Student: Which surface of the target, a YbjQ family protein from Streptomyces, is this nanobody meant to cover?

Target sequence: MAIDLPYPVNVVTVDIPRREDPVAHSWTVWGDPVRGADAALSSLSVRAAGLGAQEVIGVRLLVLPMALMAYGTAIRYA

Starting nanobody: EVQLQASGGGFVQPGGSLRLSCAASGSISDFYYMGWFRQAPGKEREFVSAISTDDPSISYYADSVKGRFTISRDNSKNTVYLQMNSLRAEDTATYYCAPIGPRSGSGRYDYWGQGTQVTVSS

In silico complex, binder last:
């Protein structure tokens, strides 16, 4: 039995890039406001992948009145 | 549990079109998105496109395919499609479909399933 939860881009809470390659671009990215932390992280990962990110660092959850929104720093390496 | 089968690949010349299908056996509503991924030999698997299971008007695309590929769903057949237009040699890969973001904390899959080969060559 195998568990495979494919997320298109890794989202991590650490504040430094995780690869040794030089950073070519970094920018702020956020997901959709959604209910549930898993949903927020999934939304961020899919959004970041569409924008060409290879990972998202410094990920945090913003608590809104009826939703959570994940945000972080998108990284694309050279 | 959801099992997914991708089909519709083939050989096509640059500039051509193909339509991929992903038939799901089971409820895709257990996941936030359904997605397409691709992997060329010697490369990492990469994201291609995703569509929301809640709202099929919400979709995302990798920059490399934006404007050329369109993801859609057929609600009555529990099937996700990828219309690929203006194909280029760099689109050559095995294409896989997979669910993204289990709604429960216990999402499990047996495997990625079999992919479908797309080859773009003159």
């Amino acid at each position: 039995m195998a568990i495979d939860l494919p997320y298109p881009v890794n989202v991590v809470t650490v504040d430094i890039p995780r690869r040794e390659d030089p950073v070519a671009h970094s920018w702020t990215v956020w997901g959709d406001p959604v209910r549930g932390a898993d949903a927020a992280l999934s939304s961020l990962s899919v959004r970041a992948a569409g924008l060409g990110a290879q990972e998202v660092i410094g990920v945090r959850l913003l608590v809104l009145p009826m939703a959570l929104m994940a945000y972080g720093t998108a990284i694309r390496y050279a | 549990e959801v099992q997914l089968q991708a089909s519709g690949g083939g050989f096509v010349q640059p500039g051509g079109s193909l339509r991929l299908s992903c038939a799901a056996s089971g409820s895709i509503s257990d996941f936030y998105y359904m997605g397409w991924f691709r992997q060329a030999p010697g490369k990492e698997r990469e994201f291609v496109s995703a569509i929301s299971t809640d709202d099929p008007s919400i979709s995302y695309y990798a920059d490399s395919v934006k404007g050329r590929f369109t993801i859609s769903r057929d609600n009555s057949k529990n099937t996700v499609y990828l219309q690929m237009n203006s194909l280029r040699a760099e689109d050559t890969a095995t294409y896989y479909c997979a669910p993204i973001g289990p709604r429960s904390g216990s999402g499990r899959y047996d495997y990625w399933g079999q992919g479908t080969q797309v080859t773009v060559s003159s």

Tutor: The site is a helical face from target D38 to G50, plus nearby loops, including the stretch from I3 to P8. Every structure and effect on binding here is predicted, not measured. Nanobody numbering is sequential, and mutations always refer to the binder. Each trial is compared with the parent sequence, the best so far, initially a design with no reliable docking position.

Student: What do Y33F in CDR1 and Y109S in CDR3 do?

Tutor: Predicted affinity falls. One tyrosine loses its hydroxyl and the other its ring, but neither design docks convincingly, so contacts cannot explain the drop.

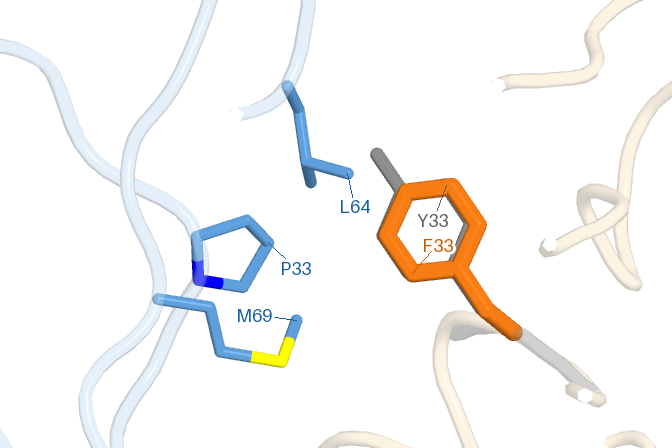
Y33F near target P33, L64 and M69, with the old binder overlaid; close-ups show old side chains gray, new ones orange and target residues blue. Dashes in these pictures mark polar contacts in a single prediction; the text goes by what most predictions agree on, which may be fewer bonds.

Student: How about Y32I in CDR1, with P99F and G101R in CDR3?

Tutor: They are expected to hurt. CDR1 loses a ring and CDR3 gains bulk and charge, with still no dependable pose to interpret.

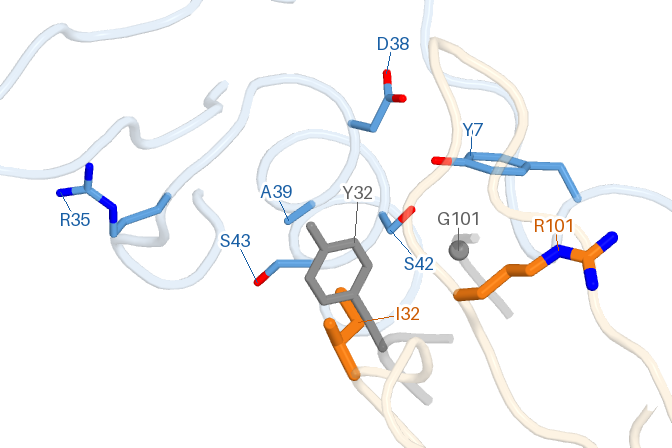
Y32I and G101R with target Y7, R35, D38 and S42.

Student: And S57T in CDR2, with P102L and G107A in CDR3?

Tutor: This variant underperforms in silico. Its placement is also uncertain, so the starting design remains the parent sequence.

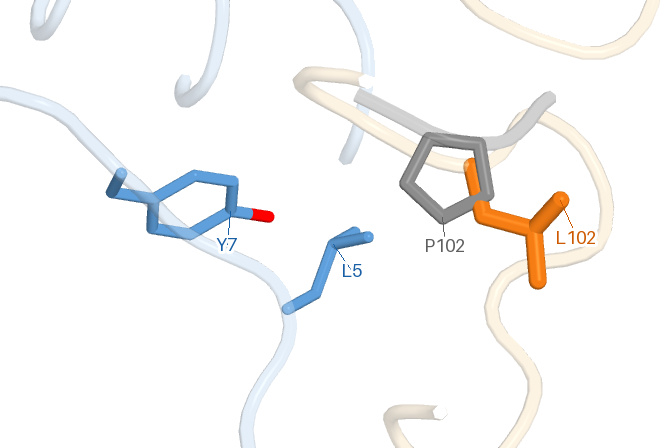
P102L with target L5 and Y7.

Student: What about G101T with P102L?

Tutor: Predicted affinity rises sharply, and both are carried forward. A well-defined pose appears. Binder T101 rests on target P6, pairs with it backbone to backbone and hydrogen-bonds to target D38. Binder L102 nestles against target Y7, L41 and S42, while its backbone bonds to D38. A small hydroxyl-bearing residue beside a greasy one plausibly suits this mix of acid and nonpolar surface. P102L brought no gain in its earlier company, so it may need the threonine.

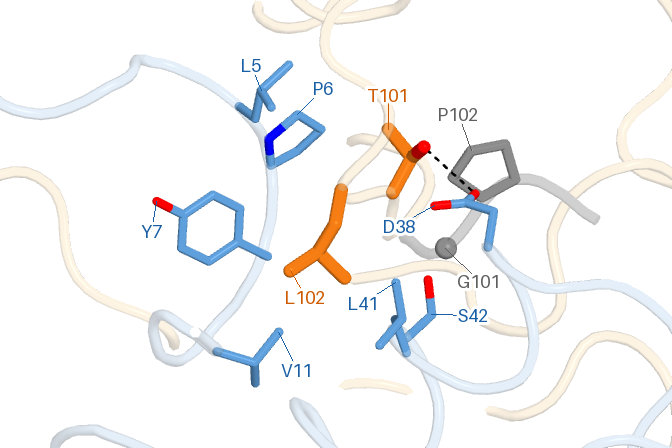
G101T and P102L with target P6, Y7, D38, L41 and S42, the old binder overlaid.

Student: What follows from Y33V and I100T?

Tutor: Predicted binding is greatly reduced, and the pose becomes unreliable. In the parent sequence, Y33 lies against target S42, S43 and V46, while I100 touches target P8, S42 and V46 and bonds to S42 through its backbone. Valine has less reach and threonine is more polar, so both may weaken the cover over V46.

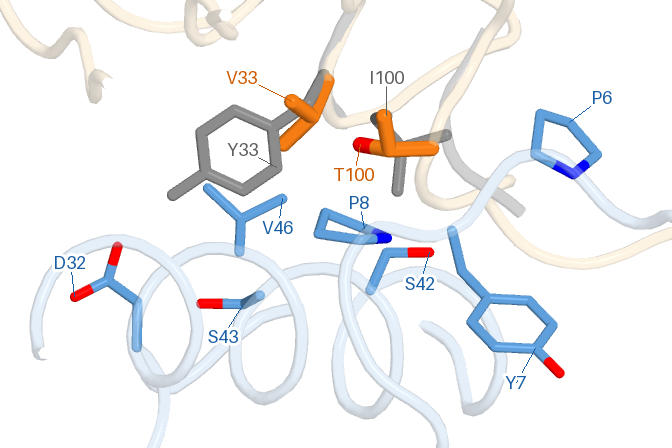
I100T and Y33V overlaid on the earlier pose, with target P8, S42, S43 and V46.

Student: What about I100L, L102M and R103S in CDR3?

Tutor: They are expected to hurt badly, with no trustworthy docking left. These positions covered target P8, V46, Y7 and L41, and binder R103 leaned on D38 and bonded to it through the backbone. Leucine and methionine are still hydrophobic, so shape may matter, though the serine could also be responsible.

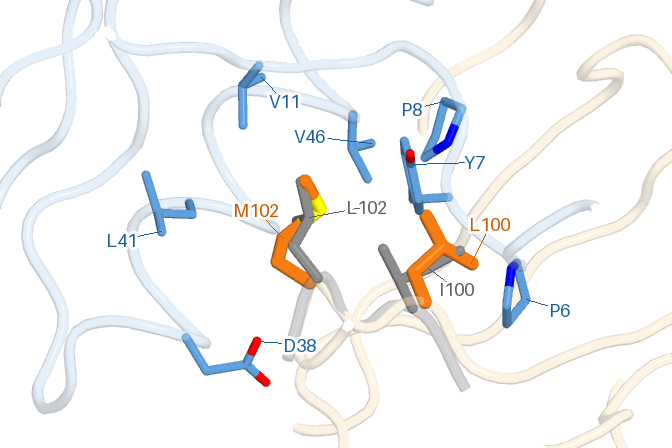
L102M and I100L with target Y7, P8, L41 and V46.

Student: And Y32D, Y33Q and P99N?

Tutor: Predicted affinity falls steeply, and the interface is no longer defined. Binder Y32 covered target V34, A39 and S43, with Y33 alongside on the helix, while P99 only grazed target P6. Replacing two rings with polar groups probably sacrifices packing, and the aspartate could repel target D32.

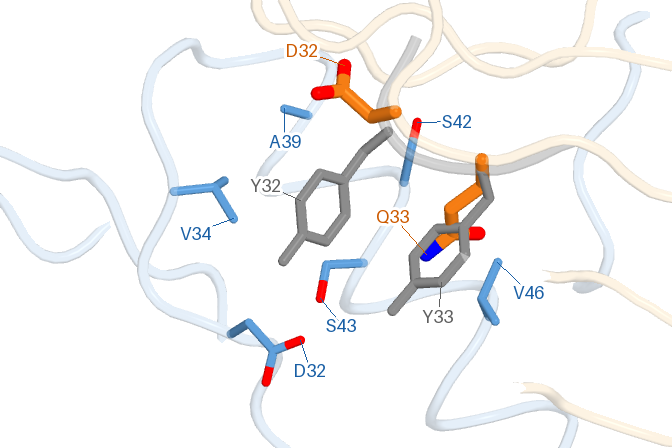
Y33Q and Y32D overlaid on the earlier pose, with target D32, V34, A39 and S43.

Student: How do Y33F and T101M fare?

Tutor: The pair underperforms heavily in silico and has no settled pose. Phenylalanine keeps the ring that lay on the helix, but methionine lacks threonine's hydroxyl for bonding to target D38. That is a plausible cause, although Y33F is never tested alone.

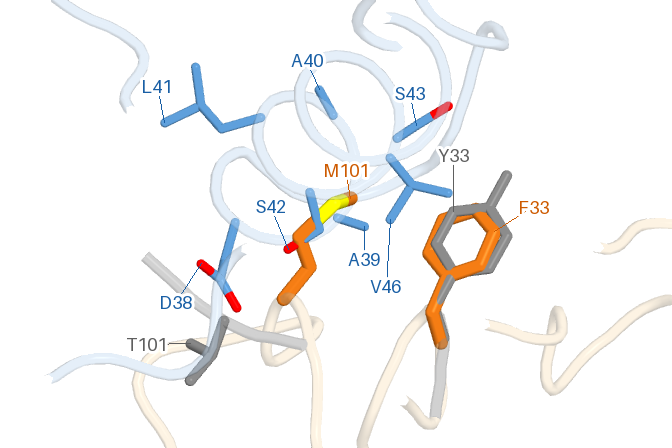
T101M and Y33F overlaid on the earlier pose, with target D38, S42, S43 and V46.

Student: What about T101Y with S106M?

Tutor: Predicted binding is much reduced, and docking turns uncertain. Binder S106 had no lasting contact, which points toward position 101. Tyrosine has a hydroxyl, but its long ring may not fit where threonine met target P6 and D38.

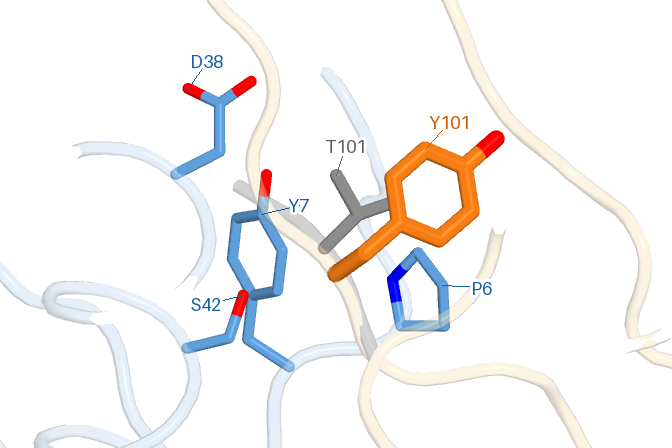
T101Y with target P6, Y7, D38 and S42.

Student: And D30R, Y32R and R103A?

Tutor: They are expected to help, and all three enter the parent sequence. Position 30 makes no stable contact before or after. Binder R32 keeps target V34 and A39 but loses S43. Binder A103 gives up arginine's packing on target D38 yet retains the backbone bond, so the long side chain seems dispensable. These contacts do not explain the gain, though a more positive CDR1 might suit the acidic target D32 nearby.

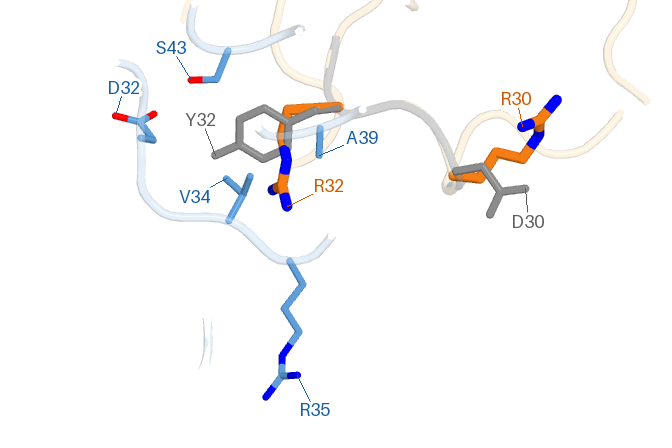
Y32R and D30R with target D32, V34, A39 and S43.

Student: What happens with A50M in CDR2, plus I100Y and T101S?

Tutor: Predicted affinity drops a long way, with no credible pose. Binder A50 just brushed target V46, which I100 also covered, so two larger residues may crowd that spot. Serine could still bond to target D38, but lacks a methyl group that may aid packing on P6.

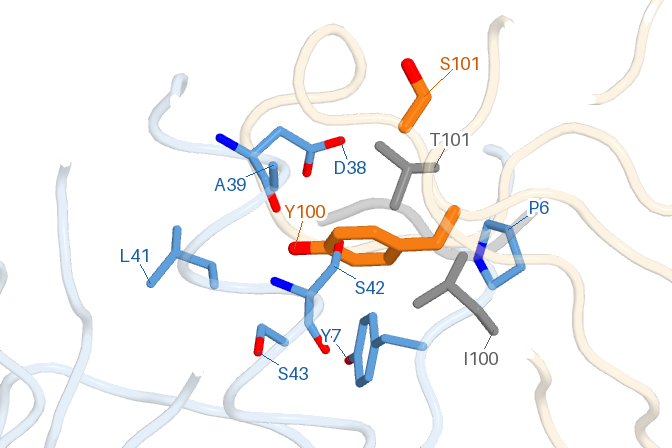
I100Y and T101S overlaid on the earlier pose, with target P6, Y7, D38 and S42.

Student: What about P99W and I100W?

Tutor: These are expected to hurt severely, and the placement becomes doubtful. Proline skimmed target P6, and isoleucine fitted among P8, S42 and V46. Two tryptophans may be too bulky there, and losing proline could reshape the loop.

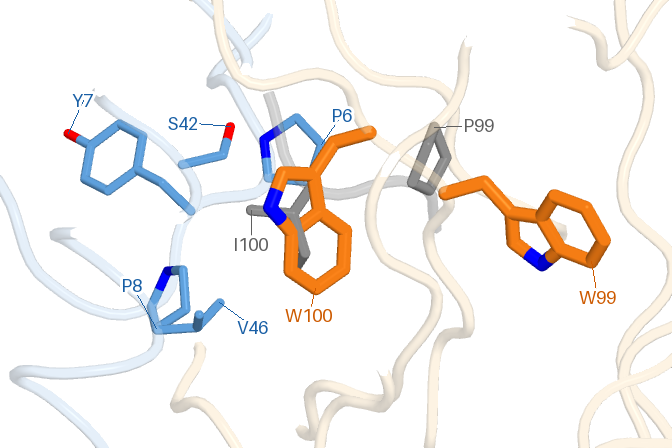
I100W and P99W overlaid on the earlier pose, with target P6, P8, S42 and V46.

Student: And R32Y, S52N and G107A?

Tutor: This variant outperforms the parent sequence in silico and replaces it. The restored binder Y32 keeps target V34 and A39, regains S43, and now packs and hydrogen-bonds with target D32. Binder A107 rests on target I3, which glycine scarcely reached. Position 52 in CDR2 still has no persistent contact, and binder Y33 loses target S42. The ring and added methyl are plausible contributors, but neither is isolated.

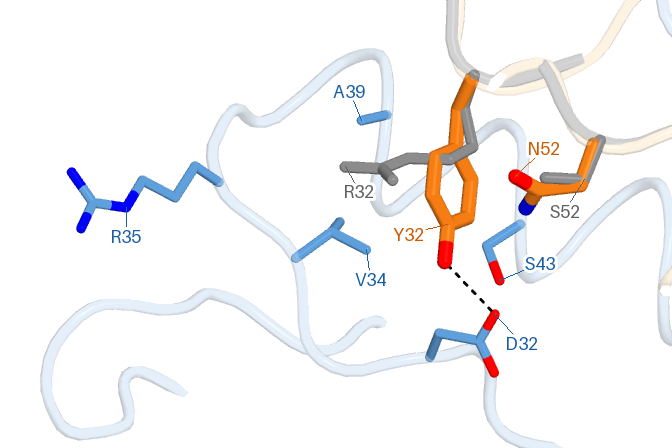
R32Y and S52N with target D32, V34, A39 and S43.

Student: How about A98M, I100V and S106G?

Tutor: Predicted binding is strongly reduced, leaving no firm pose. Binder A98 sat against target P6, where methionine may not fit. Valine shortens the side chain spanning target P8 and V46, and glycine may loosen a loop where serine lightly touched target L5.

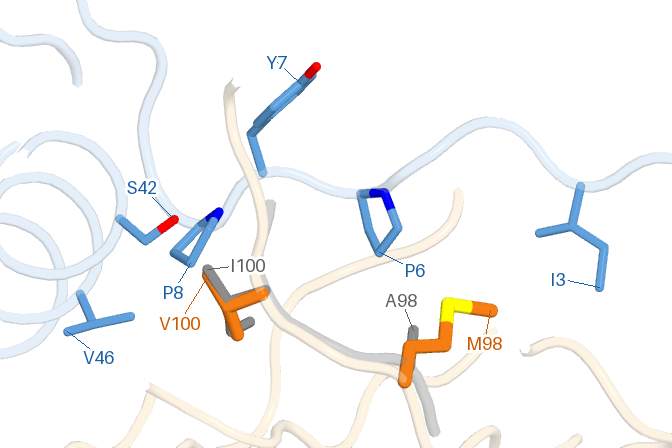
I100V and A98M with target P6, P8, S42 and V46.

Student: What do P99Q, I100P and A103Y do?

Tutor: The variant underperforms by a wide margin in silico, with unreliable docking. Binder I100 and A103 made backbone bonds to target S42 and D38. Proline has no amide hydrogen and restricts the backbone, so moving it from 99, beside target P6, to 100 could disturb both bonds.

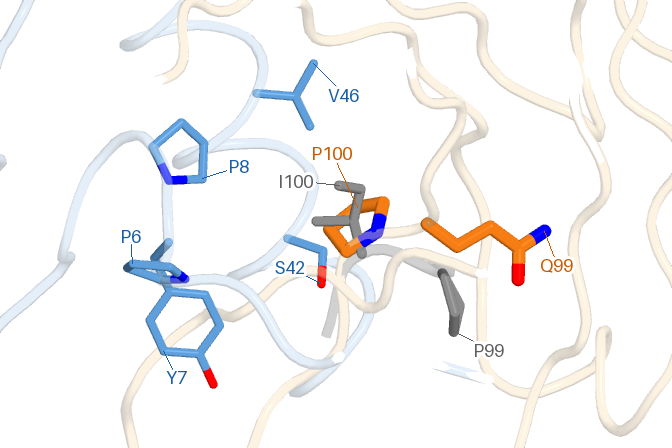
I100P and P99Q with target P6, P8, S42 and V46.

Student: And Y33R, A50V and A103K?

Tutor: Predicted affinity falls markedly, and the pose is lost. Binder Y33 and A50 both packed on target V46, which a charged arginine and a bulkier valine may suit less well. Lysine is a less obvious suspect, since arginine at 103 once allowed the backbone bond to target D38.

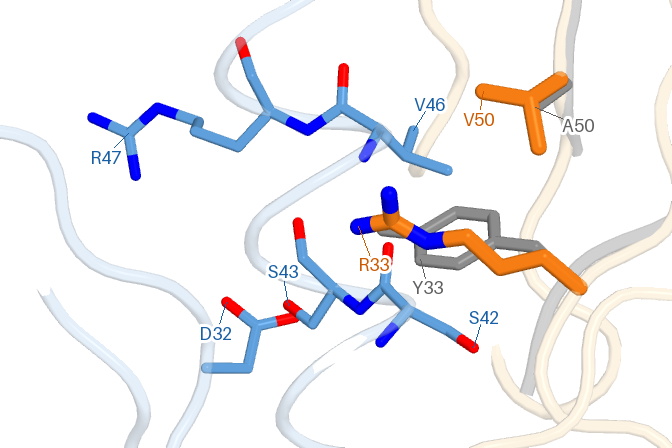
Y33R and A50V overlaid on the earlier pose, with target S42, S43, V46 and R47.

Student: Which design comes out best overall?

Tutor: The one carrying D30R, S52N, G101T, P102L, R103A and G107A. Its predicted binding is greatly improved over the start, with a confidently modelled interface.

Final nanobody: EVQLQASGGGFVQPGGSLRLSCAASGSISRFYYMGWFRQAPGKEREFVSAINTDDPSISYYADSVKGRFTISRDNSKNTVYLQMNSLRAEDTATYYCAPITLASGSARYDYWGQGTQVTVSS

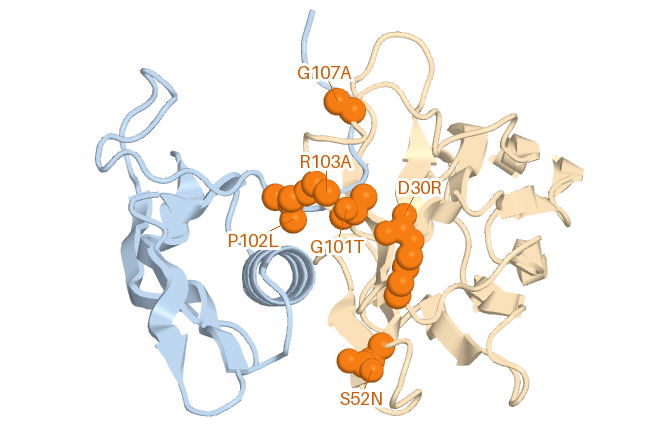
The whole final complex, with the target pale blue, the binder pale orange and side chains differing from the start as orange spheres.

Student: So what does this target want from a binder?

Tutor: The predictions favor a CDR3 that bridges the N-terminal loop and the helix. That means isoleucine at 100 against target P8 and V46, threonine at 101 meeting P6 and D38, and leucine at 102 against Y7 and L41, with backbone bonds to P6, D38 and S42. Alanine suffices at 103 and suits the contacts at 50, 98 and 107. Tyrosines at 32 and 33 cover the surface from target D32 to V46.

The unchanged framework also contributes in the model. Binder F37, F47 and Y60 pack against the loop and the helix end, while binder R45 forms a salt bridge and W112 hydrogen bonds with target D4.

The predictions argue against bulky residues at 98 to 101, replacing Y33, and even conservative swaps at 100 to 102. Since mutations always come in groups, these warnings are firmer for the combinations than for any single substitution.